Designing a minibinder against a Pseudomonas aeruginosa hydrolase

The binder covers an exposed strand, a largely hydrophobic helix and nearby loops on its target, an alpha/beta fold hydrolase from Pseudomonas aeruginosa. All structures and outcomes here come from computer modelling, with nothing measured in an experiment.

Target sequence: MNMAQTHTPVPNLQQRFPERLVQLADGAQLAIRECGQGPVVVLLHGIGSGSASWLHCAQRLAAGNRVIAWDAPGYGLSTPLPPARPKACDYAACLELLLDALGVESCLLVGHSLGALMATAYAAGIGAARVRRLVLLRP

Starting binder, 71 residues: LSSKEAFEAKIKRVYDEEGRERFKVNFLNLGKTAIIKFLEDGRVEIVESELSEEFEKAYLETPNRFFEERQ

A model of the two together, with the target as the first chain:
């Protein structure tokens, strides 16, 4: 898999990979980008990145999948987690609330770099029933 | 991008001889496993591994730095 850097301006990003805010049950809000229809793929970005970094990947997947890429808590417009030093399990709990809000019962979970750690924590813990397959991408 | 940049994995909760919770990560396309645990500060520690040192650094190094630098 080959991903473009998120620092380059992307033409028509909002049209191609629309951003919206999702209200969580704990009162926080997360920004996501979403496109496509079908089996769900959830994309978790790494350090210094965001949901927009997935545009190229999401466009390819959207032909057969509903693609959801989050901005992790504290990134972009997403509410930071309350702890000063959140753990991987705190991010996993937040992801669980997001998938609850989106009605996602099953997904392919993809994590890059820091997102791979978050995906691992989620799939190993509270998300075990929701993660159909897990894909980990190296930095 | 080479195929080494994307790894499908399955994760299973396991327990060591002292009853401590660990997680066995099976990298399906490599046929190799690691056993990990989550530390209180959010880092991942590899307890046992069939993976190369280079793979371990790439998989864990960047994420652990994130949690360490937030202290």
């Amino acid at each position: 898999m080959n991903m473009a850097q998120t620092h380059t301006p992307v033409p028509n990003l909002q049209q191609r990979f629309p951003e919206r805010l999702v209200q969580l049950a704990d009162g926080a809000q997360l920004a996501i980008r979403e496109c496509g229809q079908g089996p769900v793929v959830v994309l978790l970005h790494g350090i210094g990145s965001g949901s927009a970094s997935w545009l190229h990947c999401a466009q390819r997947l959207a032909a057969g999948n509903r693609v959801i890429a989050w901005d992790a808590p504290g990134y972009g417009l997403s509410t930071p987690l309350p702890p000063a030093r959140p753990k991987a399990c705190d991010y996993a709990a937040c992801l669980e609330l997001l998938l609850d809000a989106l009605g996602v019962e099953s997904c392919l979970l993809v994590g890059h770099s820091l997102g791979a750690l978050m995906a691992t924590a989620y799939a190993a813990g509270i998300g075990a029933a929701r993660v159909r397959r897990l894909v980990l991408l190296r930095p | 991008l080479s195929s080494k940049e994307a790894f499908e994995a399955k994760i299973k909760r396991v327990y060591d001889e002292e009853g401590r919770e660990r997680f066995k990560v099976n990298f399906l396309n490599l046929g190799k496993t690691a056993i990990i645990k989550f530390l209180e500060d959010g880092r991942v520690e590899i307890v046992e591994s069939e993976l190369s040192e280079e793979f371990e650094k790439a998989y864990l190094e960047t994420p652990n730095r994130f949690f360490e630098e937030r202290q």

The binder's first strand pairs with the target strand around Leu134 and Leu136, while its helix lies against target Leu114 and Leu117. Each variant edits the reference, the best design so far, and is compared with it.

What does Arg70Gln do, where the binder helix rests on target Pro86?

Prediction: Binding is about unchanged, and the reference stays. Gln70 lies against target Arg85 and makes a backbone hydrogen bond to it, apparently an even trade.

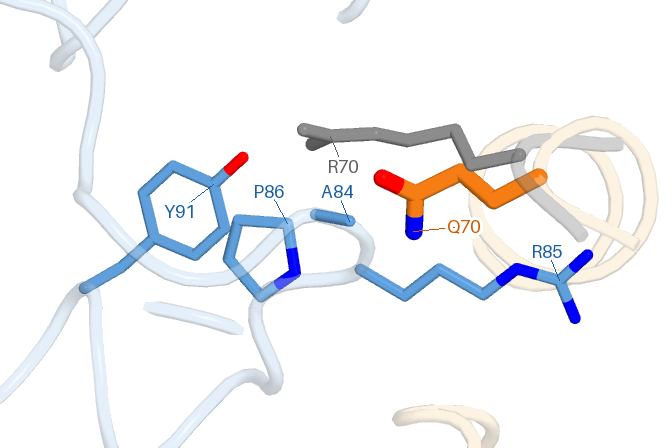
Arg70Gln near target Arg85 and Pro86, with the old side chain gray, the new one orange and target residues blue. Throughout, dashed lines are the polar contacts of just the one model drawn; the text counts only contacts that most of the models share.

What about Arg13Asn with Glu54Trp? Binder Arg13, on the first strand, hydrogen-bonds to the backbone of target Ala124, and helical Glu54 grazes target Arg138.

Prediction: The calculation disfavors the pair and gives no reliable placement. Asparagine may be too short for that hydrogen bond, but the tryptophan could also be responsible.

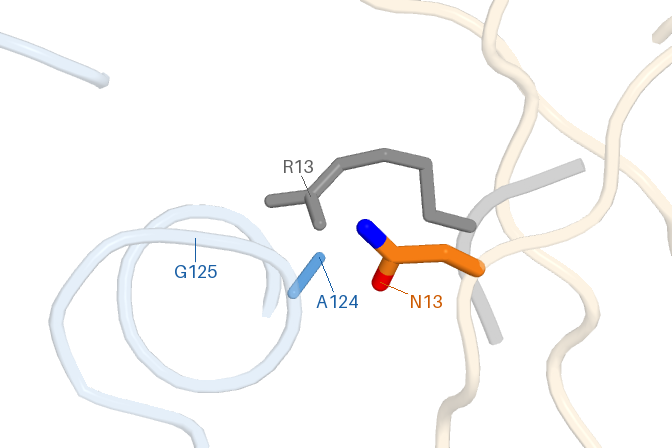
Arg13Asn beside target Ala124 and Gly125.

How does Arg13Glu fare with Phe67Trp? Besides the arginine's hydrogen bond, this alters a helix residue lying against target Lys87, Ala88, Leu114 and Leu117.

Prediction: The modelled interaction gets weaker, and the pose is uncertain. Glutamate cannot donate arginine's hydrogen bond and tryptophan may crowd its site, though neither edit is isolated.

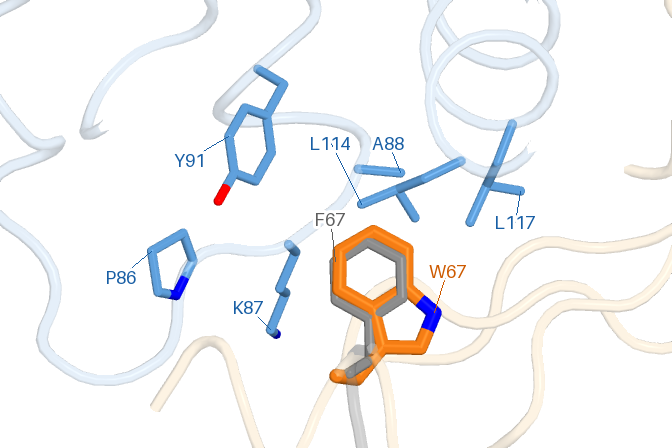
Phe67Trp among target Lys87, Ala88, Leu114 and Leu117.

What follows from Tyr59Phe and Phe66Tyr in the helix? Binder Tyr59 hydrogen-bonds to target Thr120 and touches Leu136, while Phe66 meets target Ile47 and Leu114.

Prediction: Predicted binding is stronger, and both edits enter the reference. Each ring keeps its hydrophobic partners, and the bond to Thr120 disappears. That bond seems dispensable, but the contacts do not explain the gain.

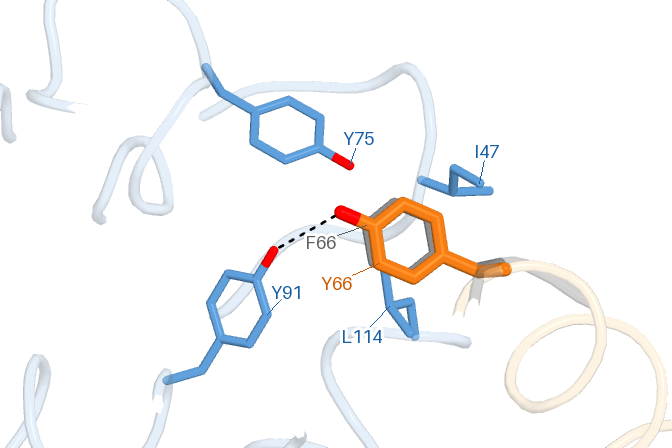
Phe66Tyr near target Ile47, Tyr91 and Leu114.

What does Lys10Asp do at a first-strand position with no lasting target contact?

Prediction: It is predicted to destabilize the complex, leaving the binder's placement unclear. No lost contact accounts for this, though aspartate's poor fit to strands may matter.

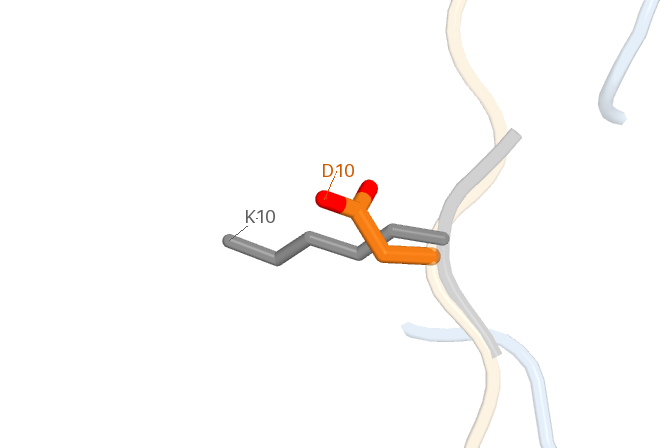
Lys10Asp, with no target residue close enough to draw.

And Ile11Gln, where the same strand presses on target Thr120, Ala124 and Leu134?

Prediction: Predicted binding is far weaker, with no dependable pose. This hydrophobic patch probably suits isoleucine's shape and offers little to a polar amide.

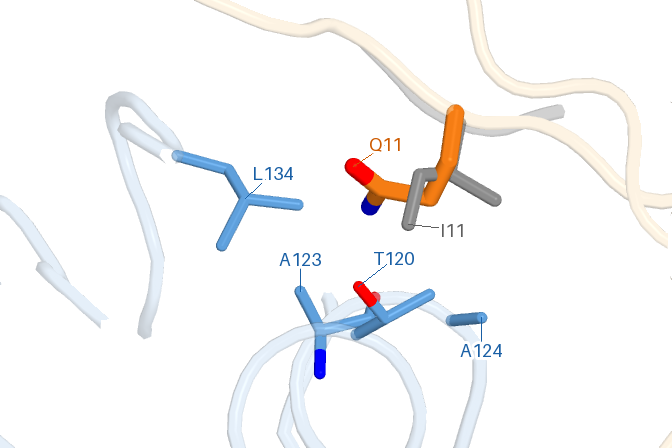
Ile11Gln among target Thr120, Ala123, Ala124 and Leu134.

What if Lys10Asp comes with Glu68Phe in the helix, when neither original residue holds a steady target contact?

Prediction: The pair is strongly disfavored by the calculation, and its placement is unresolved. The drop exceeds that for Lys10Asp alone, suggesting an added cost from phenylalanine that contacts do not explain.

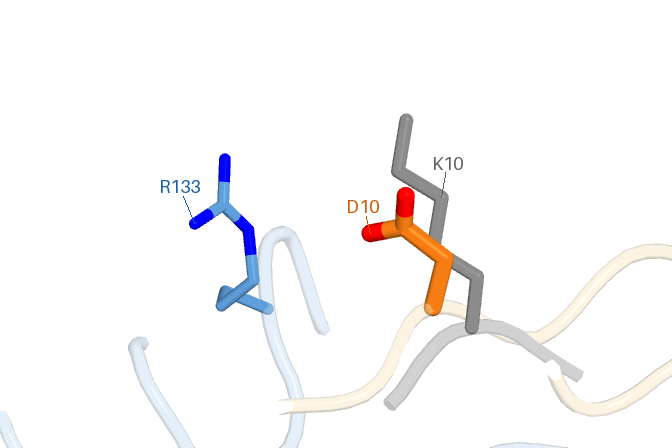
Lys10Asp near target Arg133.

What happens with Glu8Tyr, at a strand position forming a salt bridge with target Arg133?

Prediction: The modelled interaction is about as strong, so the reference stands. Tyr8 settles on target Val135 and the binder shifts, gaining a backbone bond from its Lys4 to target Arg138 while its Ile11 leaves target Thr120 and Leu134. Gains and losses may cancel.

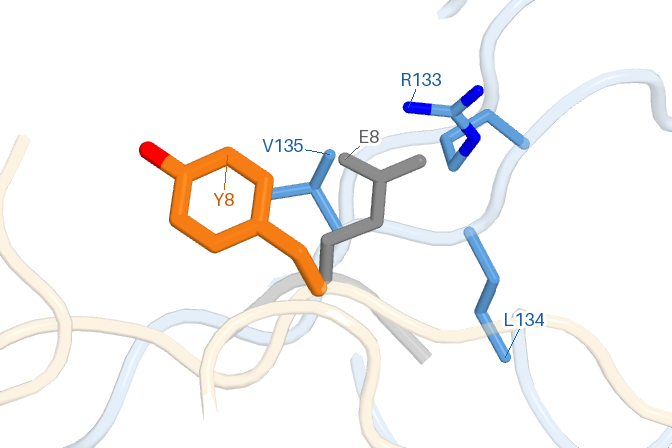
Tyr at binder position 8 (Glu8Tyr) beside target Arg133, Leu134 and Val135.

How about Phe7Gln? Binder Phe7 pairs its backbone with target Leu136 and lays its ring on target Arg138.

Prediction: Predicted binding is weaker, and the model cannot place the binder firmly. Glutamine can still pair through its backbone, so losing the broad nonpolar ring is the likelier cause.

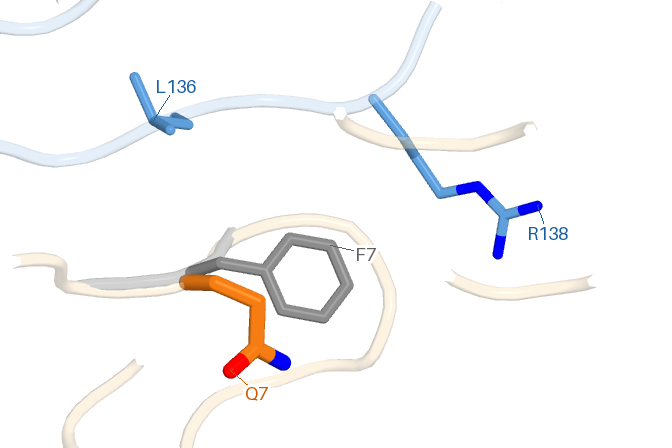
Phe7Gln beside target Leu136 and Arg138.

What comes of Ala6Leu with Ile36Val? Binder Ala6, in the first strand, skims target Val135, Leu136 and Leu137, and third-strand Ile36 skims target Thr120.

Prediction: The edits are predicted to destabilize the complex greatly, with no trustworthy pose. Leucine might crowd the paired strands, or valine might loosen the binder's own packing.

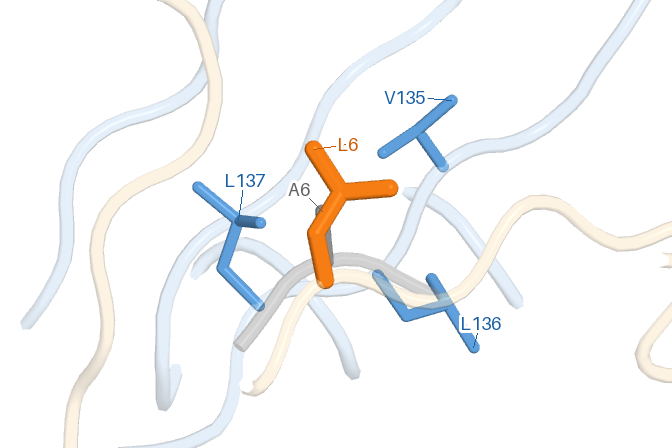
Ala6Leu next to target Val135, Leu136 and Leu137.

What of Phe27Met with Arg70Leu? Binder Phe27 reaches target Leu136 from the second strand, and Arg70 now only brushes target Ala84 and Arg85.

Prediction: The modelled interaction gets weaker, and the arrangement is uncertain. Since position 70 accepted glutamine earlier, losing the rigid ring at 27 is a plausible but unproven cause.

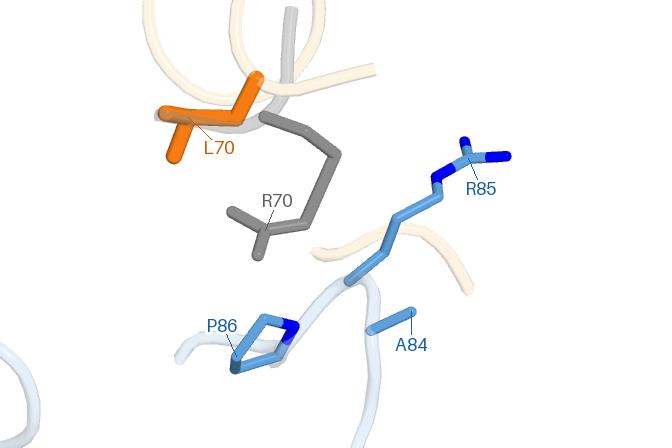
Arg70Leu near target Ala84, Arg85 and Pro86.

How does Lys10Asp behave alongside Phe55Asp, which replaces a helix residue that likewise lacks steady target contact?

Prediction: The calculation favors this pair, and both edits are carried forward. Asp55 forms a salt bridge with target Arg138, while Asp10 still holds no contact. As Lys10Asp alone was disfavored, the new charge pairing probably drives the gain, although packing also shifts elsewhere.

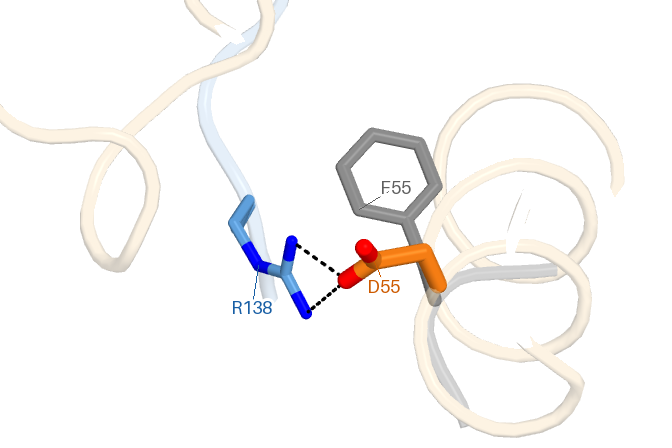
Phe55Asp by target Arg138, with the old binder laid onto the new pose.

What do Ile11Val and Tyr66Arg do together? Binder Ile11 now sits on target Ala123 and Ala124, and Tyr66 on target Leu114 and Leu117.

Prediction: Predicted binding is much weaker. Val11 keeps only Ala124, and Arg66 merely grazes target Ile47 and Ser113. Both edits give up hydrophobic packing, so either could be costly.

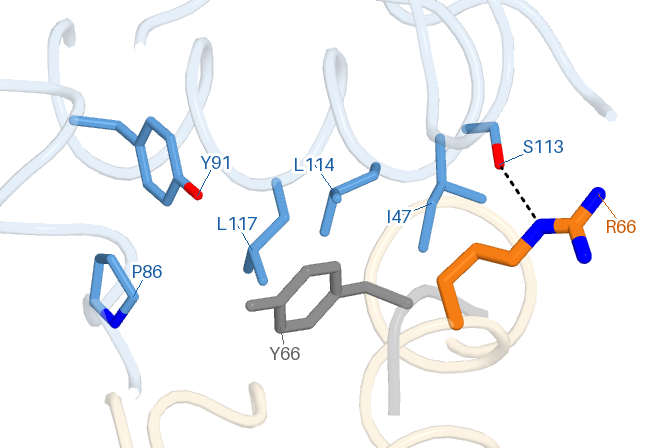
Tyr66Arg near target Ile47, Ser113, Leu114 and Leu117.

What about Leu1Phe, where the binder's opening loop lightly touches target Val135 and Leu137?

Prediction: The calculation shows no clear preference, and the edit is not kept. Phe1 sits more fully on both residues, but binder Tyr66 loses target Leu117, perhaps offsetting this.

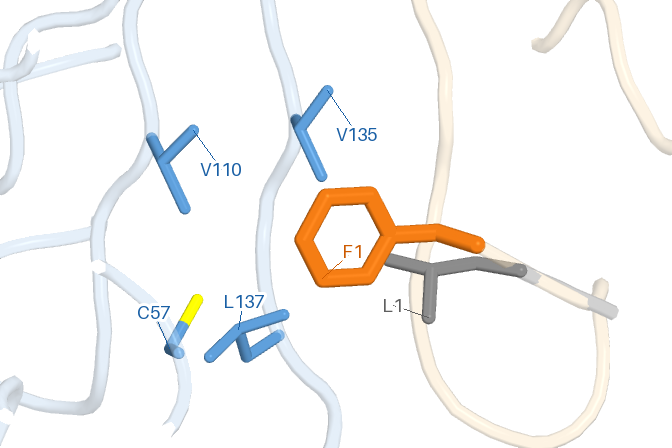
Leu1Phe beside target Val135 and Leu137.

How does Pro63Val fare, at a helix position resting on target Leu117?

Prediction: The modelled interaction gets much stronger, making this variant the reference. Val63 lightly touches target Ala116, Leu117, Thr120 and Leu136, and binder Thr62 takes up contact with Leu136 as Phe7's packing there fades. Replacing proline restores a backbone hydrogen-bond donor, which may let the helix seat better.

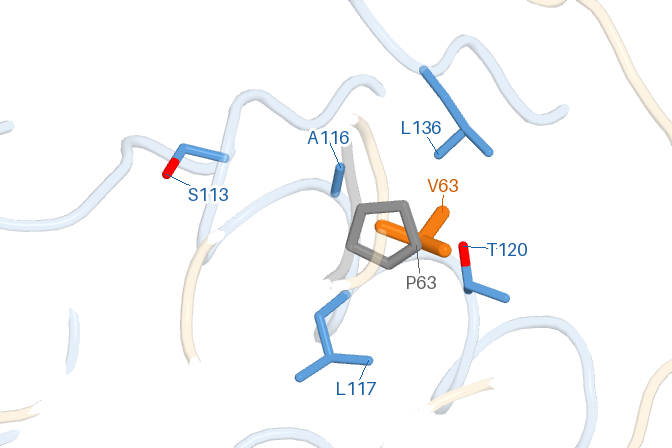
Pro63Val among target Ala116, Leu117, Thr120 and Leu136.

What follows from Ile11Leu with Val44Asn? Binder Ile11 contacts target Ala124 and Leu134, and fourth-strand Val44 just reaches target Leu117.

Prediction: The pair is heavily disfavored by the calculation. Leu11 keeps those partners and adds target Ala123, while Asn44 grazes target Thr120, so contacts explain little. Both edits remove beta-branched residues, which generally suit strands.

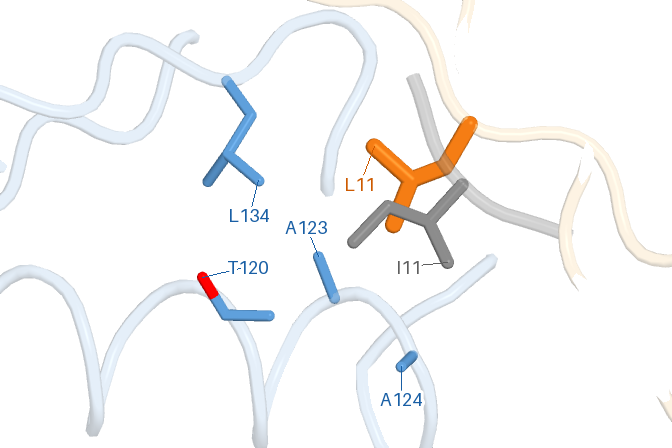
Ile11Leu among target Thr120, Ala123, Ala124 and Leu134.

And Phe38Ile, where the binder's third strand covers target Thr120, Ala121 and Ala124?

Prediction: Predicted binding hardly moves, and the reference is retained. Ile38 only brushes Thr120 and Ala124, while binder Arg65 gains target Pro139. A smaller hydrophobic residue appears adequate here.

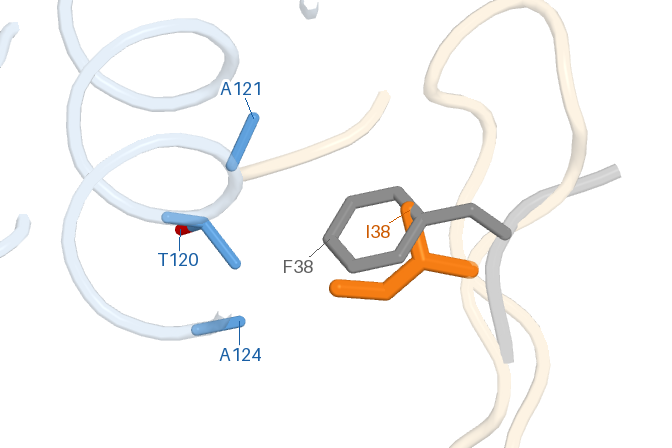
Phe38Ile facing target Thr120, Ala121 and Ala124.

What happens with Phe7His and Phe67Tyr? Binder Phe7 still pairs with target Leu136 and lies on Arg138, and Phe67 touches target Leu117.

Prediction: A large destabilization of the complex is predicted. His7 keeps the backbone pairing but swaps packing on Arg138 for a hydrogen bond. Tyr67 holds Leu117, which binder Tyr66 loses. As with glutamine, polarity at position 7 may hurt, though the tyrosine could contribute.

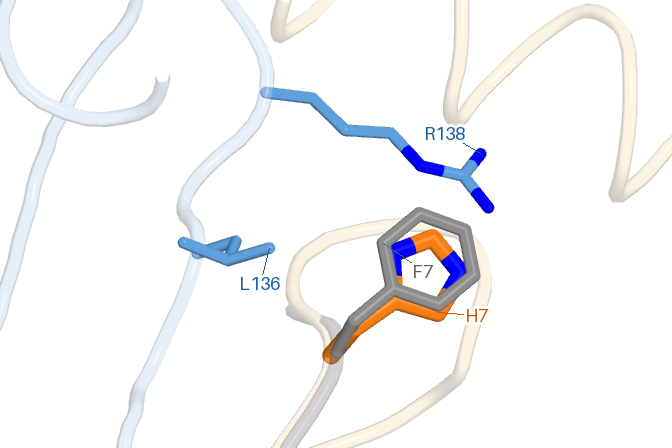
Phe7His beside target Leu136 and Arg138.

What comes of Glu5Phe with Tyr66Val? Binder Glu5, in a loop, bonds backbone to backbone with target Arg138. Tyr66 lies against target Ile47, Leu114 and Leu117 and hydrogen-bonds to the backbone of Pro86.

Prediction: The pair is predicted to stabilize the complex, and both edits are kept. Phe5 preserves the backbone bond, Val66 retains the hydrophobic partners without the bond to Pro86, and binder Arg65 gains target Pro139. A compact residue may suffice at 66, but neither edit can take sole credit.

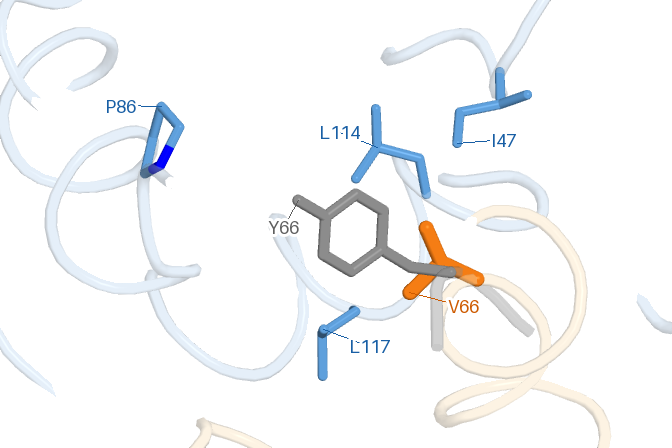
Tyr66Val among target Ile47, Pro86, Leu114 and Leu117.

This variant is the best overall, with a confidently modelled interface and predicted binding far stronger than at the start. It carries Glu5Phe, Lys10Asp, Phe55Asp, Tyr59Phe, Pro63Val and valine in place of the original Phe66.

Final binder: LSSKFAFEADIKRVYDEEGRERFKVNFLNLGKTAIIKFLEDGRVEIVESELSEEDEKAFLETVNRVFEERQ

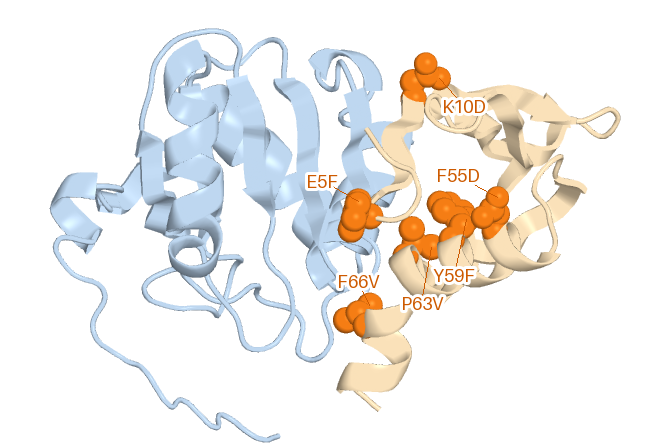
The final complex, with the target pale blue, the binder pale orange and side chains that differ from the start as orange spheres.

The predictions favor a binder that pairs the backbone of positions 5, 7 and 9 with target Arg138, Leu136 and Leu134. Along that stretch they prefer phenylalanine at 7, against target Arg138, and isoleucine at 11, against target Ala123 and Ala124. Aspartate at binder position 55 appears helpful, though its salt bridge is not among the final model's main contacts.

On the binder helix, the predictions favor valine over proline at 63 and hydrophobic side chains at 66 and 67, facing target Ile47, Leu114 and Leu117. Binder positions 1, 8, 38 and 70 show some freedom. The clearest things to avoid are polar replacements at 7 and 11, and Lys10Asp on its own. Arginine at 66, other aliphatic residues at 11, and replacing Arg13, Phe27 or Phe67 are also disfavored, but only on the evidence of paired edits.